Student: The target is an IclR family transcriptional regulator from a Thermoleophilaceae bacterium.

Target sequence: MELLALGPRSAPELADALGVHVRTARRILKRLESEGYVALGRDRRRRYHPTMRIVAVAGQVVERAELTHTALPQVRALRDELGEDCHLGVPSHLSVLCLVHANGHRDSSRPPQLRELVPCHCTATGKALLAWREPWREAILTQPLASFTERTTTGPEWLRRELGRTVARGYSIEDREFDPDARGVAAPVFSDTGEAVAALAMVAPASRLPAERYRDIGGAVMHAARALTQQLRSDDQTQS

Starting minibinder: MKNDKKEKKEILKMLKKYIKKIKKLIKETKKEIEEAEKNGDKEQVKELQEVLKSYKKQSRILYFLYNFVIS

Tutor: All structures and outcomes here are computed predictions, which only experiments could confirm.

Student: The first round is S54N, in the binder's second helix, where Ser54 grazes the target's Arg115. What happens?

Tutor: It ranks lower, so the starting design remains the parent, the best so far. The variant has no reliable predicted pose, which such a faint contact doesn't explain.

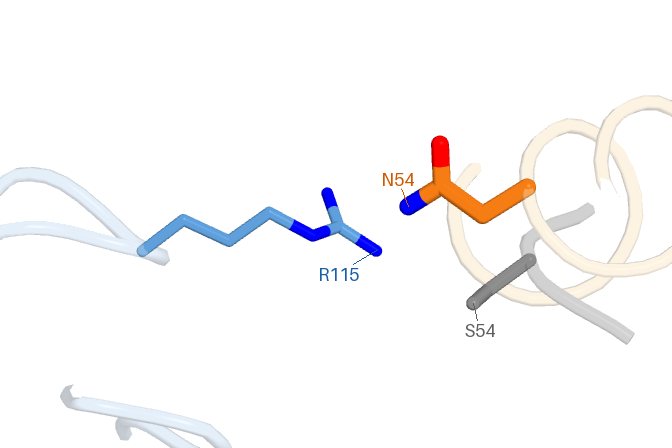
S54N near target Arg115, with the old side chain gray, the new one orange and target residues blue. In every panel, a dashed line is a polar contact in that particular model; some don't hold up in repeat predictions, and the text doesn't count them.

Student: In the first helix, Tyr18 lies against the target's Ala58, Gly59 and Val62. What about Y18T?

Tutor: Predicted binding is weaker, and the binder can't be placed with confidence. Alanine and glycine probably leave a shallow patch on the target helix that a broad ring covers better than threonine can.

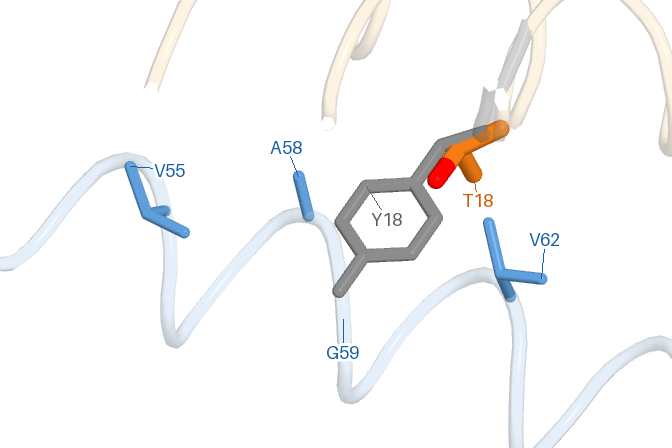
Y18T, laid onto the parent's pose, with target Val55, Ala58, Gly59 and Val62.

Student: And F68M? Near the end of the second helix, Phe68 contacts the target's Val38, Pro50 and Ile54.

Tutor: It ranks far higher and becomes the parent. Met68 settles against target Tyr48, His49 and Pro50. The binder shifts, bringing its Glu10 onto target Met52 and its Leu15 onto target Val55, while giving up salt bridges to target Arg76 and Arg79. A flexible nonpolar chain may permit a fit that the rigid ring prevents.

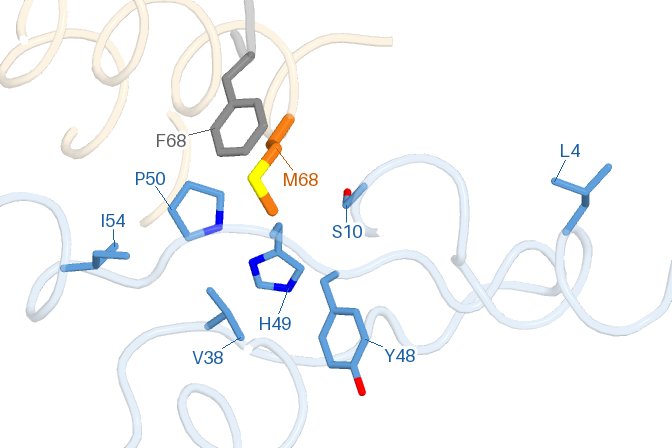
F68M among target Val38, Tyr48, His49, Pro50 and Ile54.

Student: Arg60, in the second helix, has no stable partner on the target. Does R60K matter?

Tutor: The ranking is essentially unchanged, so the parent stays. Lysine only brushes target Ala17, and keeping the positive charge probably disturbs little.

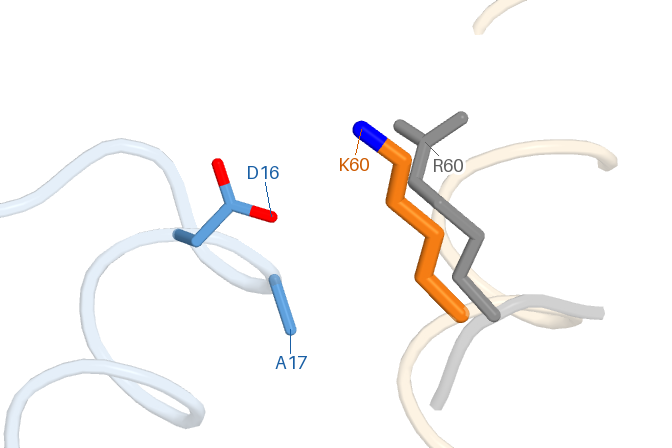
R60K near target Asp16 and Ala17.

Student: What about K24N, where the first helix's Lys24 just reaches target Asp235?

Tutor: The predicted effect is negative. Asn24 makes no lasting contact, and a loose attraction between opposite charges may be lost.

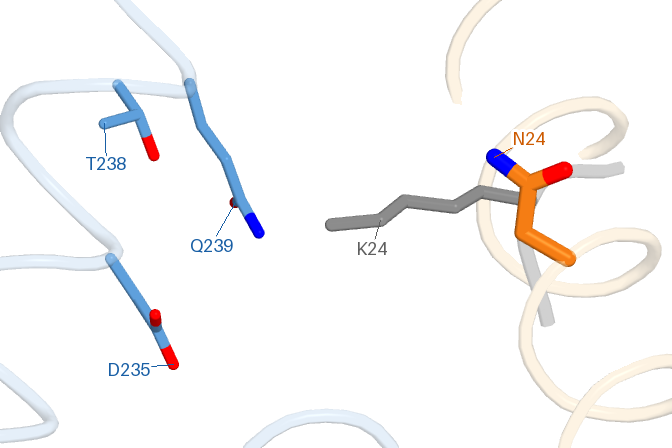
K24N with target Asp235, Thr238 and Gln239.

Student: Leu15, in the same helix, now rests on target Val55. How does L15M fare?

Tutor: It ranks far lower. Met15 merely skims target Ala58, and the binder shifts, losing hydrogen bonds to target His69 although the salt bridges to Arg76 and Arg79 return. Leucine's branched shape may help seat this helix.

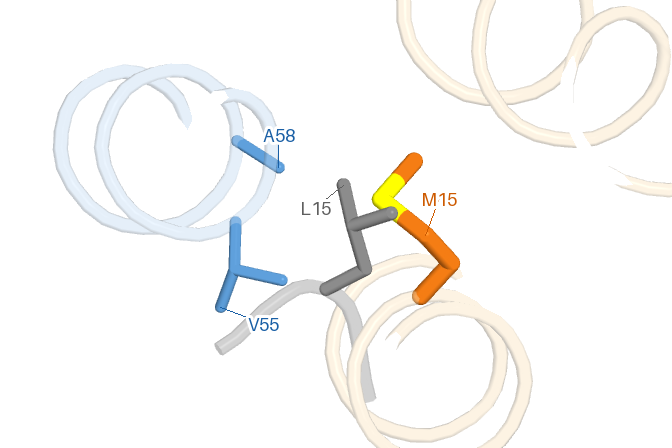
L15M beside target Val55 and Ala58.

Student: Early in that helix, Glu7 lightly touches target Thr51 and Met52. What does E7N do?

Tutor: Predicted binding is much weaker, and no dependable pose emerges. Those light contacts don't account for so large an effect.

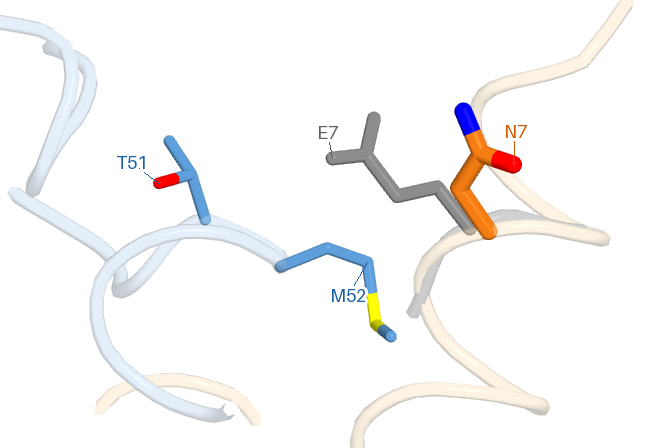
E7N, overlaid on the parent's pose, with target Thr51 and Met52.

Student: The next round pairs L15F with Y18T. Leu15 meets target Val55, and Tyr18 now meets target Gly59, Val62 and Glu63.

Tutor: The pair is computed to be strongly unfavorable, and the pose is uncertain. Phenylalanine might crowd its site while threonine leaves a gap, but their shares can't be separated.

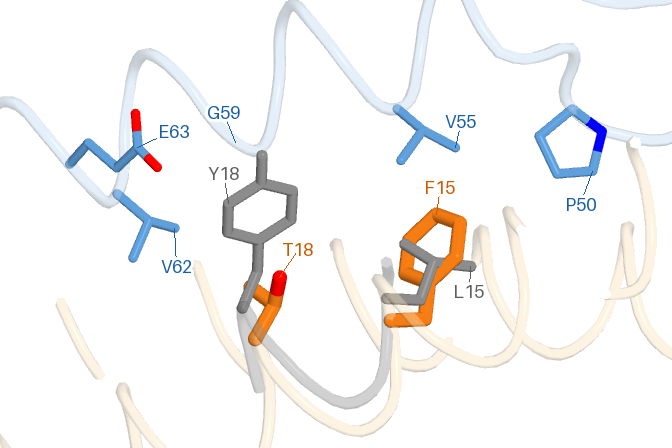
L15F and Y18T, laid onto the parent's pose, near target Val55, Gly59, Val62 and Glu63.

Student: Gln44, early in the second helix, has no consistent target contact in this parent. What about Q44Y?

Tutor: The predicted effect is positive, and the mutation is carried forward. Tyr44 lies against target Leu72 and Arg76, and the binder's loop residue Asp41 regains its salt bridge to that arginine. The ring likely offers a broad surface to both the leucine and the arginine's long side chain.

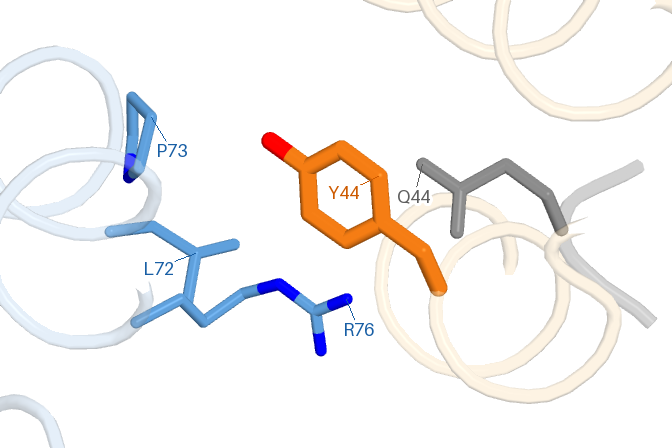
Q44Y with target Leu72, Pro73 and Arg76.

Student: Tyr18 is now back on target Ala58, Gly59 and Val62. How does Y18N compare?

Tutor: It ranks far lower. Of those partners, Asn18 keeps only Val62. A short polar side chain apparently covers too little of the patch.

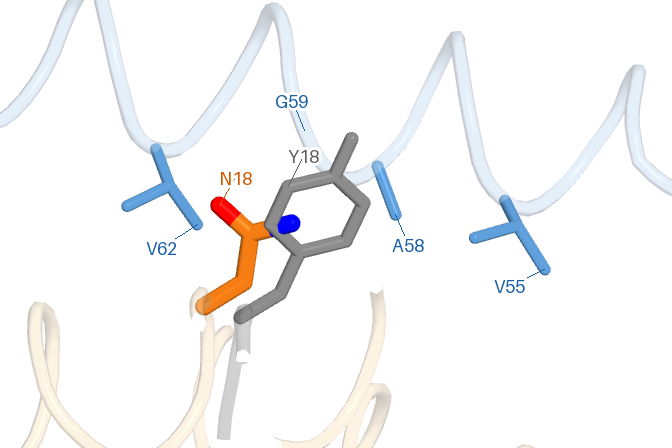
Y18N facing target Val55, Ala58, Gly59 and Val62.

Student: And F64A? Phe64, in the second helix, sits against target Ser10, Glu13 and Leu14.

Tutor: Predicted binding is weaker. Ala64 has no steady partner, and the binder's Ile61 loses target Leu18. A methyl group is probably too short to reach this target helix.

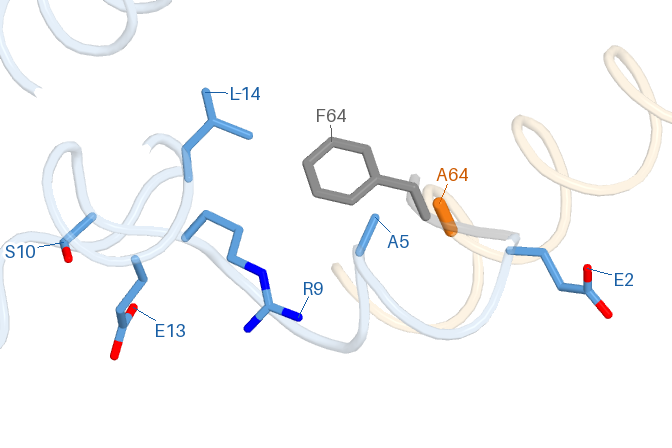
F64A near target Ser10, Glu13 and Leu14.

Student: What about Y18R with Q58F? Tyr18 covers target Ala58, Gly59 and Val62, while the second helix's Gln58 touches target Val61.

Tutor: Together they rank much lower. Phe58 spreads over target Val61, Val62 and Ala65, but Arg18 only grazes target Gly59 and Glu63. The binder shifts, and its Glu10 and Ile11 lose contacts. Losing the tyrosine is a plausible cause, though neither mutation appears alone.

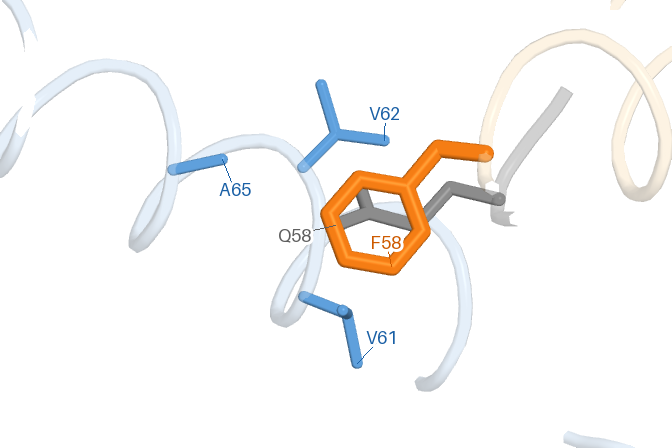
Q58F beside target Val61, Val62 and Ala65.

Student: Next is Y18V with D41W, replacing that same ring and the loop aspartate that pairs with target Arg76.

Tutor: The predicted effect is strongly negative, with no convincing placement of the binder. Valine is nonpolar but small, and tryptophan can't form a salt bridge, so either could contribute.

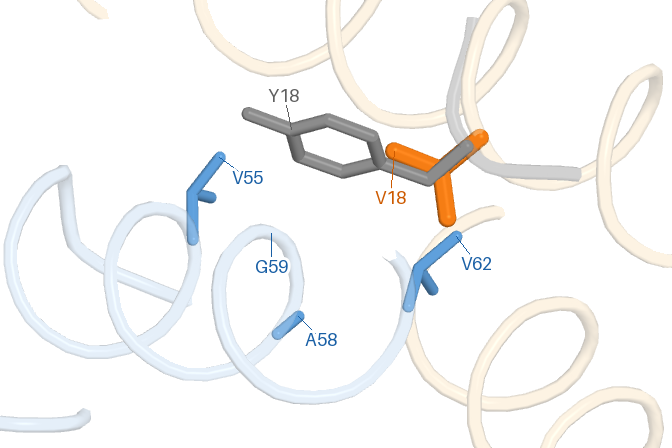
Y18V, overlaid on the parent's pose, with target Val55, Ala58, Gly59 and Val62.

Student: Leu62, in the second helix, makes only glancing contact with target Ala58 and Val62. What happens with L62A?

Tutor: It ranks far lower, and its pose is unresolved. The direct contacts don't explain that, but leucine may support the packing between the binder's own helices.

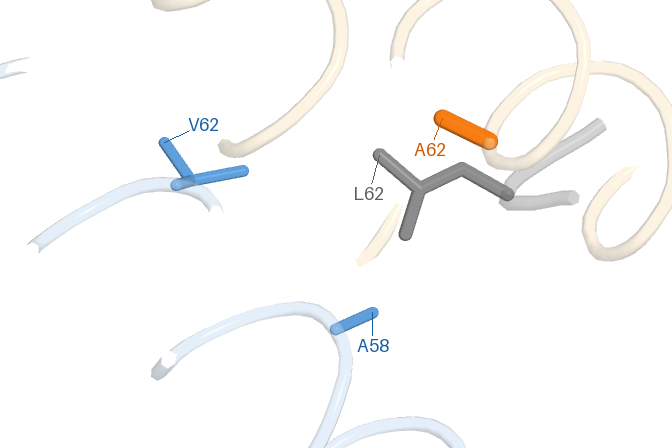
L62A near target Ala58 and Val62.

Student: How about Y18D, again replacing the ring over target Ala58, Gly59 and Val62?

Tutor: That is computed to be unfavorable. Asp18 retains only Val62, and a short charged group likely suits this nonpolar patch poorly. The contacts don't show why it costs less than asparagine.

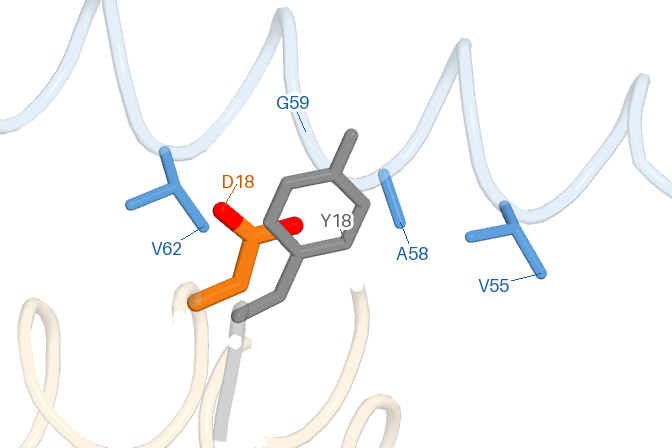
Y18D opposite target Val55, Ala58, Gly59 and Val62.

Student: Ile61, in the second helix, leans on target Leu18. What does I61N do?

Tutor: Predicted binding weakens. Asn61 holds no contact, and the binder's Ile11, Tyr18 and Phe64 lose some packing too. The hydrophobic pairing may steady the wider interface.

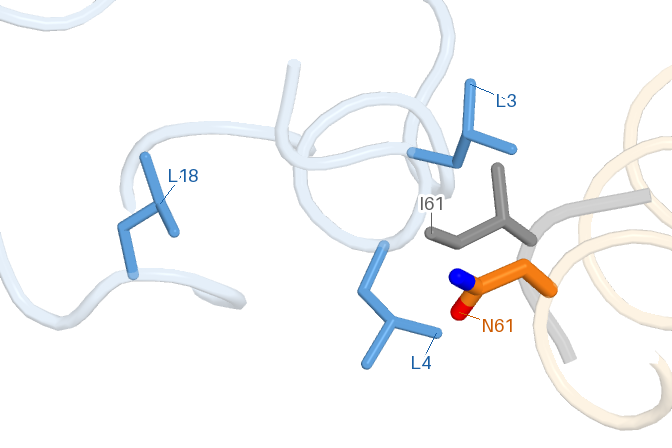
I61N with target Leu3, Leu4 and Leu18.

Student: And E28K with E47Q? Glu28, in the first helix, brushes target His69, while Glu47, in the second, forms a salt bridge with target Arg76.

Tutor: This pair ranks higher and becomes the parent. Lys28 rests against His69, and Gln47 contacts target Leu72 while hydrogen bonding to Arg76. The binder's Tyr55 gains a hydrogen bond to His69, and its Glu43 a salt bridge to target Arg79. These gains may outweigh the lost charge pair, but neither mutation can be credited alone.

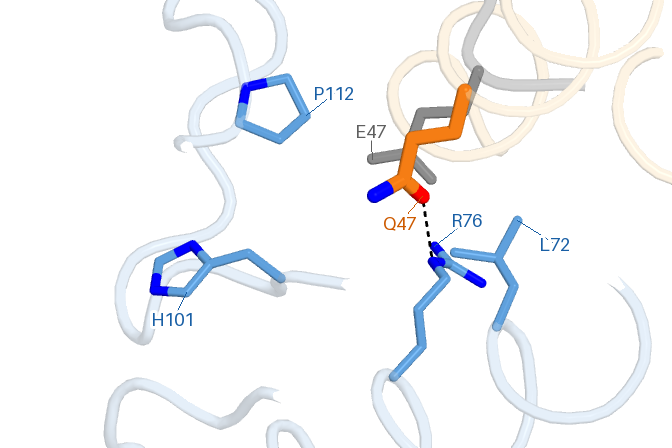
E47Q with target Leu72, Arg76, His101 and Pro112.

Student: What about Y18R with F64I? Tyr18 now spans target Val55, Ala58, Gly59 and Val62, and Phe64 meets target Ser10, Glu13 and Leu14.

Tutor: Predicted binding is far weaker. Arg18 scarcely reaches Ala58 and Gly59, Ile64 finds no stable partner, and the binder shifts. Removing both rings probably loosens separate anchors, in unknown proportions.

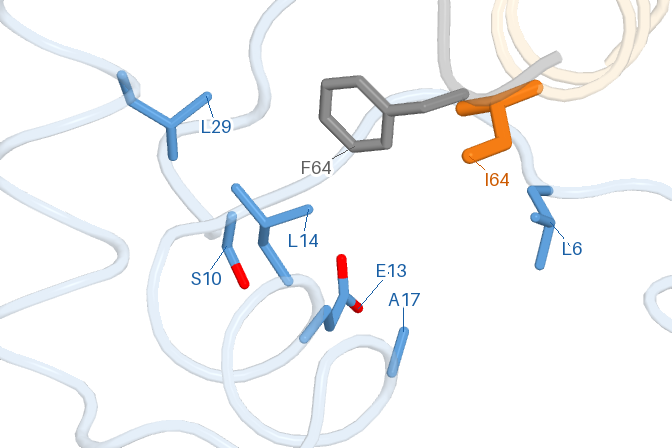
F64I near target Ser10, Glu13 and Leu14.

Student: Which design is best overall?

Tutor: The one carrying F68M, Q44Y, E28K and E47Q. It ranks far above the start and has a confidently predicted interface.

Its sequence is: MKNDKKEKKEILKMLKKYIKKIKKLIKKTKKEIEEAEKNGDKEYVKQLQEVLKSYKKQSRILYFLYNMVIS

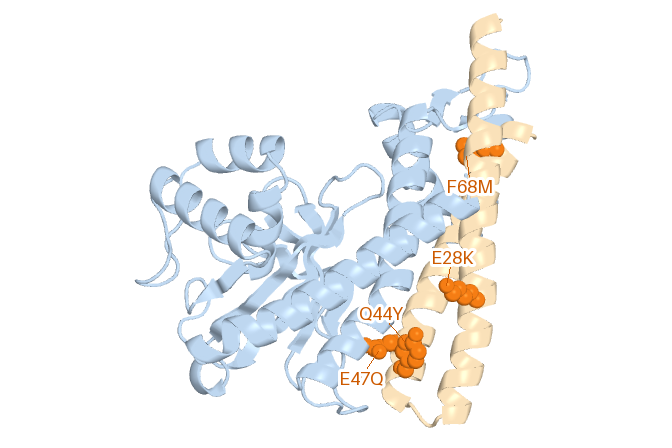
The final complex, with the target pale blue, the binder pale orange and the mutated side chains as orange spheres.

Student: So what does this target want from a binder?

Tutor: The predictions favor broad, well-fitted nonpolar contact. On the first helix, that means Ile11 and Leu15 against target Val55, and the Tyr18 ring over target Ala58, Gly59 and Val62. On the second, it means hydrophobic Ile61 on target Leu18, aromatic Phe64 by target Leu14, and flexible Met68 along target Tyr48 to Pro50.

Around the binder's loop, they favor aromatic Tyr44 on target Leu72 and Arg76, and Lys28 together with neutral Gln47, while acidic Asp41 and Glu43 meet the target's arginines.

They disfavor small or charged replacements for Tyr18, methionine at binder position 15, and trimming Ile61, Leu62 or Phe64. Light contact is no guarantee that a position is free to change, since asparagine in place of the binder's Glu7, Lys24 or Ser54 also weakens predicted binding.